The surface this nanobody covered on its target, a RidA family protein from Pseudomonadota, consisted mostly of loops, with acidic and hydrophobic side chains lying close together, plus part of a helix.

Target sequence: MSDANSWPFSLVRRAGGLVFLSGEVPVADDGSIPEGITAQTDLVFKLISETLAGEGLSLDDVVSCMVHLADKADFADYNAAYRKHFKDPLPVRTTVQAQMIADVKLEVTVVAAARA

Starting nanobody: QLQLVESGGGLVQAGGSLRLSCTASGSTYWMGWFRQGPGKEREFVASINWINGRIYYADSVKGRFTISRDNAKNTLYLQMNSLKSEDTAVYYCAAGDLGTTKTKNGHWGKGTRVTVSS

Modelled complex:
């Protein structure tokens, strides 16, 4: 049986007690991208939560977030939406301005700690 | 401009199988299949996101349909098994390209008709 979905990357990789996720973008199952940074931030974390749930984890297990943000003017609204998804202890975070491959307002890459 | 060409539709008996293809003229970040049955609204069938490899299926086709892509050919496939009369529809390929943003901007194929006879 040939692997017609041979991608040059993994959605999830486990190594050294950590769980690494590929970068997530706010594209819904039907290809739609919600309007505005708040809705896009919420969708990205919904999708990340779904991937983590498949690993038996939740956003509470995230230790690191790398965030690529398209427009610096969105930072305050992005940050307000972001904070709703995490509780103490918070993940470490890097946010940088970058143009993503897809025309989205952000892309988020997380690392989670595997549960014992 | 991104162009999408569907093929593989036809007449098939219930319980049978059919494979649809859609070739994109350029690189995409998202592709999917939609369908429109007689007297119904267009509905989502399955999709693949090239950015992260995520695949979705509509509940009505889970376990019967398989979406896949040949990365080298920019070609999307839909393997349809255990076909039912309610799968009768025009099947449309849709895509978002790497150079533009909007799947809602009309990156759609012309459709390929699937008729499932009982």
């Amino acid at each position: 049986m040939s692997d017609a979905n041979s991608w040059p990357f993994s959605l999830v990789r486990r190594a050294g007690g950590l769980v690494f996720l590929s970068g997530e973008v706010p594209v819904a199952d039907d290809g739609s991208i919600p309007e505005g940074i708040t809705a896009q931030t919420d969708l990205v974390f919904k999708l990340i939560s779904e991937t983590l749930a498949g690993e038996g984890l939740s956003l509470d297990d995230v230790v690191s977030c790398m965030v690529h943000l398209a427009d610096k003017a969105d930072f305050a609204d992005y940050n307000a939406a972001y904070r709703k998804h995490f509780k103490d202890p918070l993940p470490v975070r890097t946010t940088v301005q970058a143009q993503m491959i897809a025309d989205v307002k952000l892309e988020v890459t997380v690392v989670a700690a595997a549960r014992a | 401009q991104l162009q999408l060409v569907e093929s593989g539709g036809g007449l098939v008996q219930a319980g049978g199988s059919l494979r649809l293809s859609c070739t994109a003229s350029g690189s995409t970040y998202w592709m999917g299949w939609f369908r429109q049955g007689p007297g119904k609204e267009r509905e989502f069938v399955a999709s693949i996101n090239w950015i992260n490899g995520r695949i979705y299926y509509a509940d009505s086709v889970k376990g019967r349909f398989t979406i896949s892509r040949d990365n080298a050919k920019n070609t999307l496939y839909l393997q349809m098994n255990s076909l039912k009369s309610e799968d009768t529809a025009v099947y449309y390929c849709a895509a978002g390209d790497l150079g533009t943003t909007k799947t809602k901007n009309g990156h759609w194929g012309k459709g390929t008709r699937v008729t499932v006879s009982s």

Every structure and outcome here was computed, with no binding measurement behind it. Numbering runs sequentially along each chain and follows no antibody scheme. Each variant was made from the template, the best design up to that point.

## Variant 1: Y56R

Y56R was predicted to be tolerated but brought no gain, so the template stood. The tyrosine had rested against target D29. Arginine kept that contact and added salt bridges to target D29 and E50, whose benefit may have been offset by the cost of stripping water from the charges.

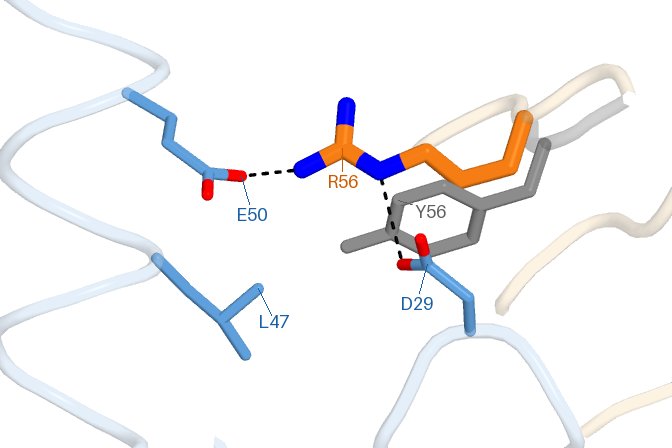
Y56R beside target D29, L47 and E50, with the old side chain gray, the new one orange and target residues blue. Only one of the repeated predictions is pictured each time, with dashes for its possible hydrogen bonds; the text counts only contacts that most of the models share.

## Variant 2: W30G

W30G came out far behind in the prediction. The tryptophan had covered target V27, D30 and G31, and with glycine the binder could not be placed reliably. The broad ring probably anchored it on this loop.

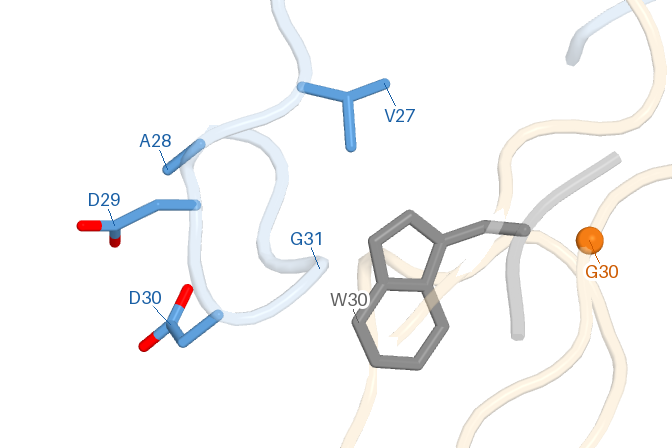
W30G beside the target stretch from V27 to G31.

## Variant 3: R54I, Y56R, K102N

Together, R54I, Y56R and K102N were predicted to be severely damaging, leaving no dependable pose. Binder R54 had formed a salt bridge with target E24 and hydrogen bonds to target T51 and the L47 backbone, whereas binder K102 only grazed target D103. Since Y56R alone was tolerated, losing the polar side chain at 54 was the likeliest cause, though it was not isolated.

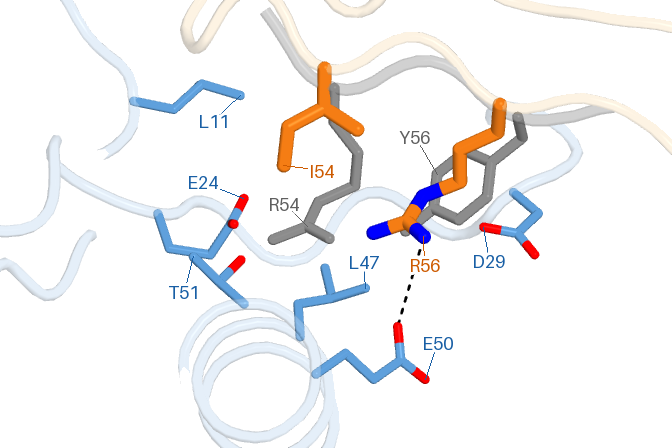
R54I and Y56R with target E24, D29, L47, E50 and T51.

## Variant 4: S47R

The predicted effect of S47R was strongly negative. Serine had hydrogen-bonded to the backbone of target D29, and no credible binding arrangement emerged with arginine. The site may have had too little room for a long side chain.

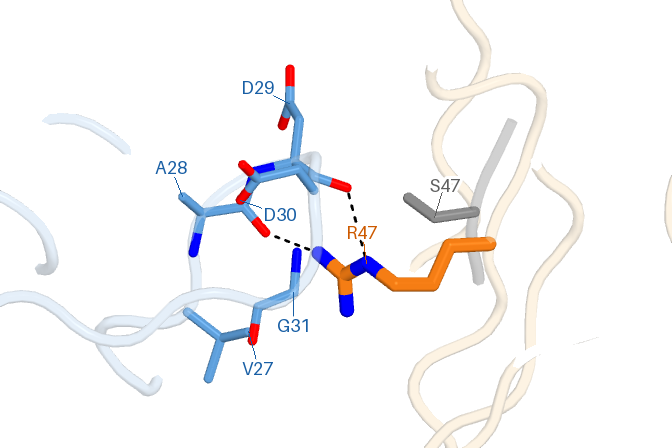
S47R near target A28, D29 and D30.

## Variant 5: W30V, I48L, L98V

With W30V, I48L and L98V, the modelled interface deteriorated. Binder V30 still reached target V27 and G31 but no longer D30. Binder L48 preserved the contact with target W7, while V98 lost a marginal one with target I101. Reduced coverage at 30 was a plausible cause, although the mutations were not separated.

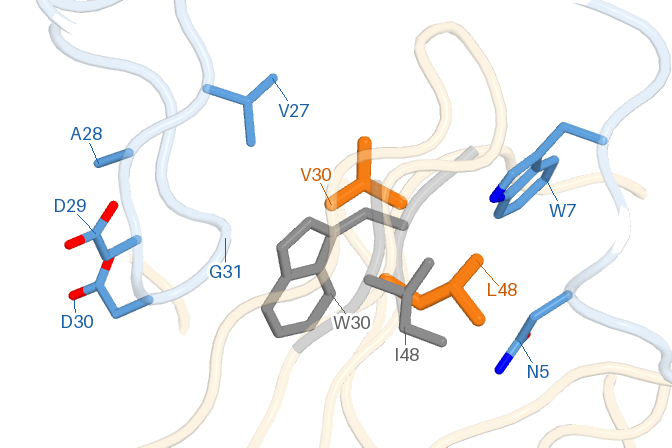
W30V and I48L with target W7, V27, D30 and G31.

## Variant 6: N49Y

N49Y fell behind in the prediction. Tyrosine pressed against target V25 and V27, which asparagine had only skimmed, but the binder shifted. Its Y56 gained contacts with target V27, A28 and L47, while its W30 left V27. The added bulk apparently displaced a better arrangement.

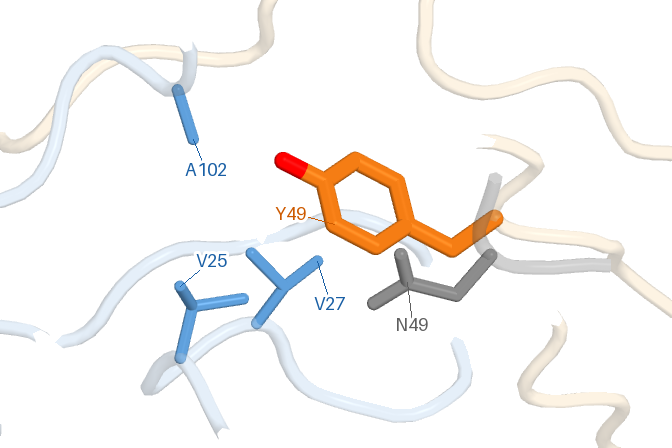
N49Y among target V25, V27 and A102.

## Variant 7: W30V, I51F, N52R

Combining W30V, I51F and N52R had a large negative predicted effect, and the pose became uncertain. Besides removing the ring at 30, it enlarged binder I51, which had sat against target V25 and I101, and replaced binder N52, a hydrogen-bond partner of target E24. No single mutation could be blamed.

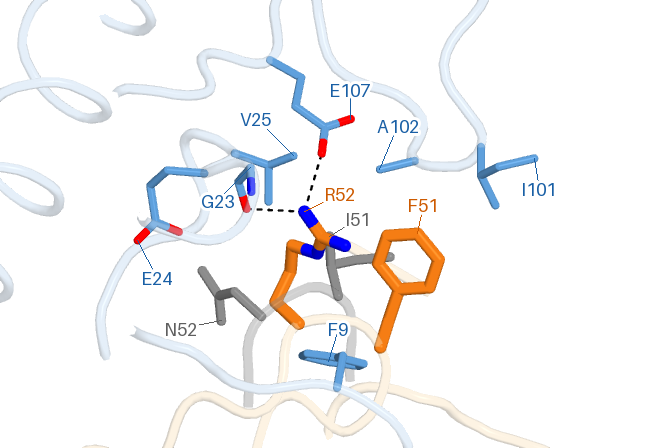
N52R and I51F with target E24, V25 and I101.

## Variant 8: G96R

G96R came out ahead in the prediction and entered the template. Glycine had made no lasting contact, whereas arginine hydrogen-bonded to the backbone of target G31 and lay against target I33. Binder N105 also gained a bond to the backbone of target D30. Arginine's hydrocarbon stem and polar tip seemed suited to this mixed surface.

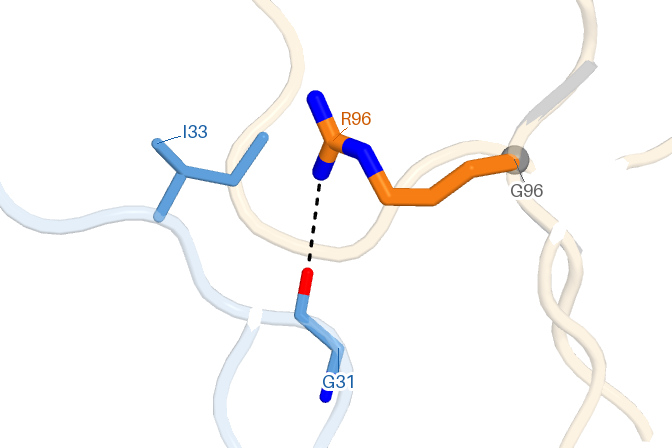
G96R next to target G31 and I33.

## Variant 9: N49D, W50L, N52Q

The modelled interface deteriorated sharply with N49D, W50L and N52Q. Binder D49 hardly reached the target, and L50 retained contact with target W7. Binder Q52 kept its contacts with target L11 and G23 but touched E24 without the former hydrogen bond. Binder R54 also lost its bond to target L47. These losses, or a new negative charge near an acidic surface, might explain the decline.

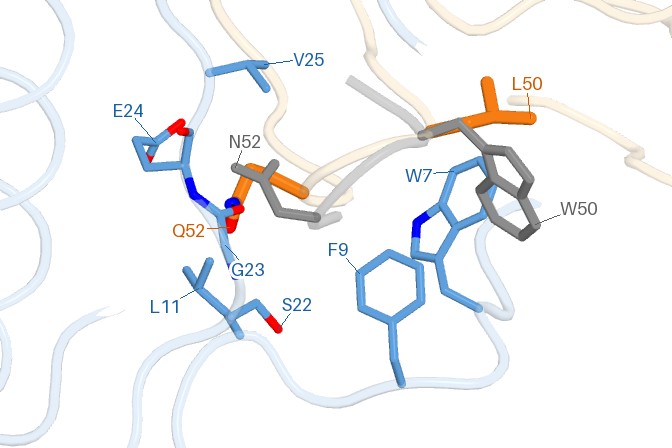
N52Q and W50L with target W7, L11, G23 and E24.

## Variant 10: T100V

T100V left the prediction essentially unchanged and was not kept. Threonine had only brushed target D103, and valine found no stable partner, suggesting a peripheral position.

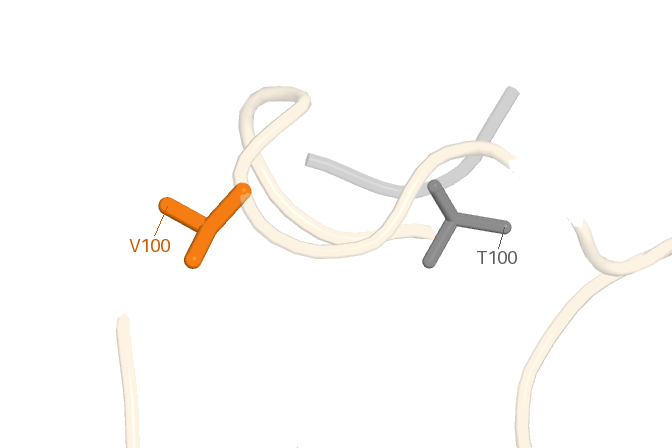
T100V, with the old binder laid onto the new pose and no target residue close enough to draw.

## Variant 11: I51V

I51V was predicted to be damaging. Isoleucine had spanned target V25 and I101, but valine reached only V25. One carbon smaller, it appeared too short to bridge this hydrophobic patch.

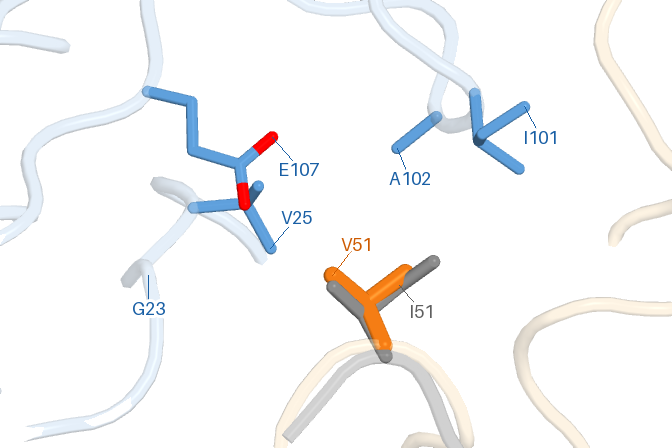
I51V near target V25, I101 and A102.

## Variant 12: R54K, K102G, N105P

With R54K, K102G and N105P, the modelled interface improved, and all three were carried forward. Binder K54 preserved the salt bridge to target E24 and the hydrogen bonds to target L47 and T51, and also touched L11. Binder G102 lightly met target I33 and D103, while P105 traded a hydrogen bond to target D30 for packing against G31.

The binder's unmutated T103 now formed a backbone-to-backbone hydrogen bond with target I33 and leaned on E35. Flexible glycine and rigid proline may have reshaped the loop to allow this, but their share of the gain could not be separated from lysine's.

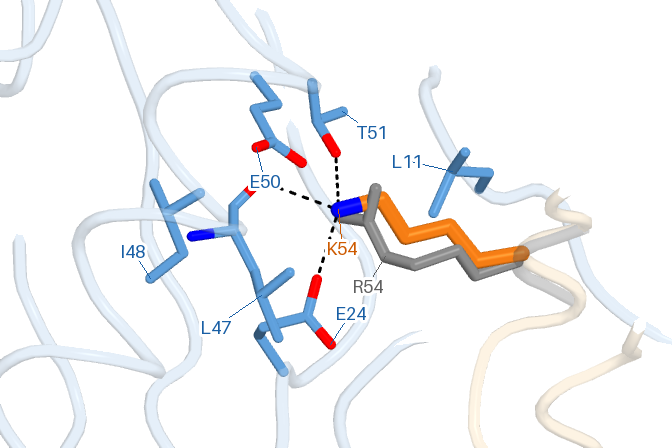
R54K with target L11, E24, L47 and T51.

## Variant 13: I51L

I51L came out about level in the prediction, so the template kept isoleucine. Leucine likewise contacted both target V25 and I101, which suggested that reach mattered more here than the position of the branch.

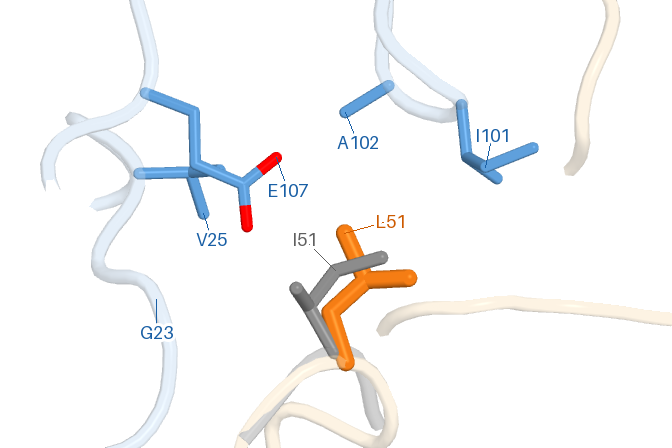
I51L near target V25, I101 and A102.

## Variant 14: W50L

On its own, W50L was predicted to be advantageous and joined the template. Leucine lay against target W7 as tryptophan had. Elsewhere, binder W30 gained a hydrogen bond to the backbone of target D29, and binder I51 reached target A102, so the smaller residue perhaps let the binder settle better. This pointed to N49D or N52Q as the problem in variant 9, although the template had since changed.

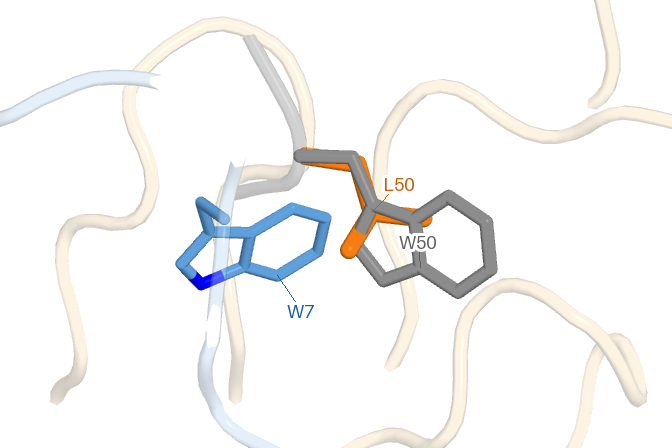
W50L beside target W7.

## Variant 15: S47R

Repeated on the current template, S47R landed far behind in the prediction. This time arginine formed a salt bridge with target D29, but the bonds from binder S47 and W30 to that residue's backbone disappeared, as did the contact of binder F44 with target D30. The charge pairing apparently could not repay the disturbed fit.

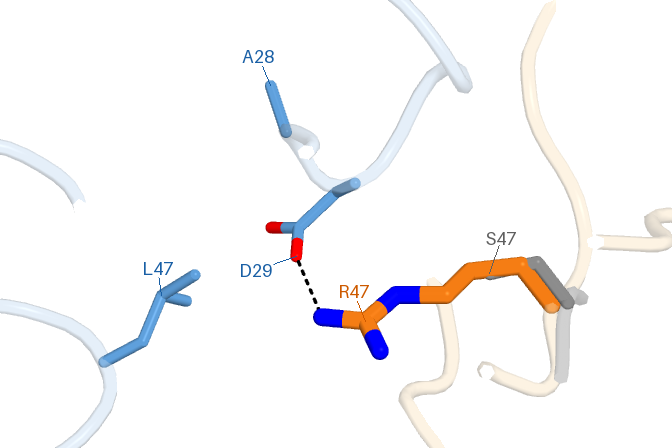
S47R with target A28, D29 and L47.

## Variant 16: T103S

The predicted effect of T103S was neutral, and the template was retained. Serine kept the backbone bond with target I33 but lost contact with target E35, and binder W30 lost its bond to target D29. Position 103 seemed to contribute mainly through its backbone.

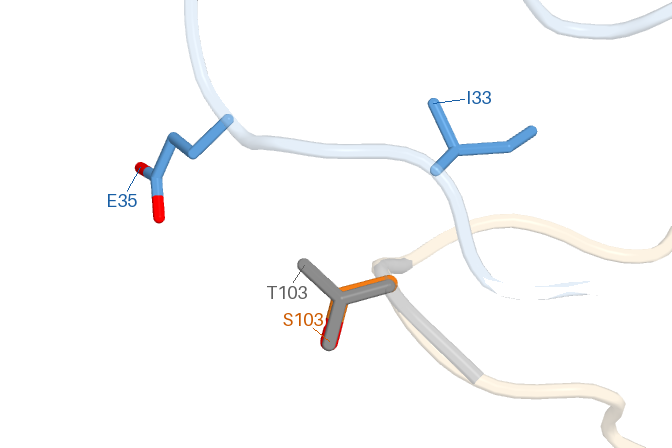
T103S beside target I33 and E35.

## The resulting design and the target's preferences

The best design was variant 14, which carried W50L, R54K, G96R, K102G and N105P. It came out far ahead of the starting nanobody in the prediction, with a confidently modelled interface.

Final sequence: QLQLVESGGGLVQAGGSLRLSCTASGSTYWMGWFRQGPGKEREFVASINLINGKIYYADSVKGRFTISRDNAKNTLYLQMNSLKSEDTAVYYCAARDLGTTGTKPGHWGKGTRVTVSS

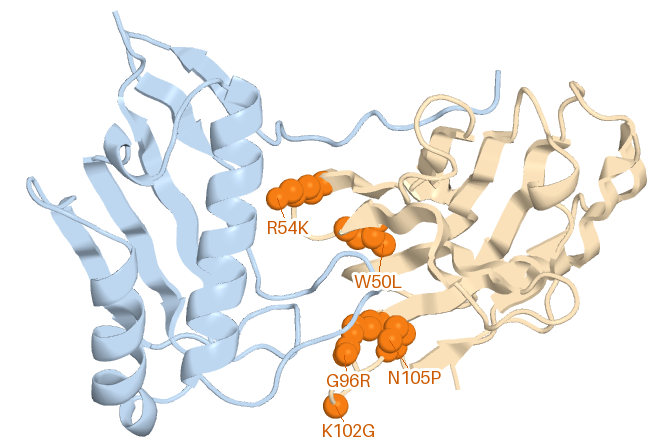
The whole final complex, with the target pale blue, the binder pale orange and side chains that differ from the start as orange spheres.

Along the target loop from V27 to G31, the predictions favored a broad tryptophan at binder position 30 and a small hydrogen-bonding serine at 47, supported by binder F34 and F44. They favored extending this grip to target I33 through arginine at 96 and the backbone of 103, whose bond appeared when G102, P105 and K54 entered the binder together.

Elsewhere, they favored leucine at 50 against target W7, isoleucine or leucine at 51 across target V25 and I101, and asparagine at 52 with a positive residue at 54 around target E24.

The changes to avoid, on these predictions, were shrinking binder positions 30 or 51, adding bulk at 47 or 49, and combinations that replaced the polar partners of target E24. New salt bridges to target D29 brought no predicted gain by themselves: this acidic surface appeared to reward close fit and backbone hydrogen bonds more than added charge.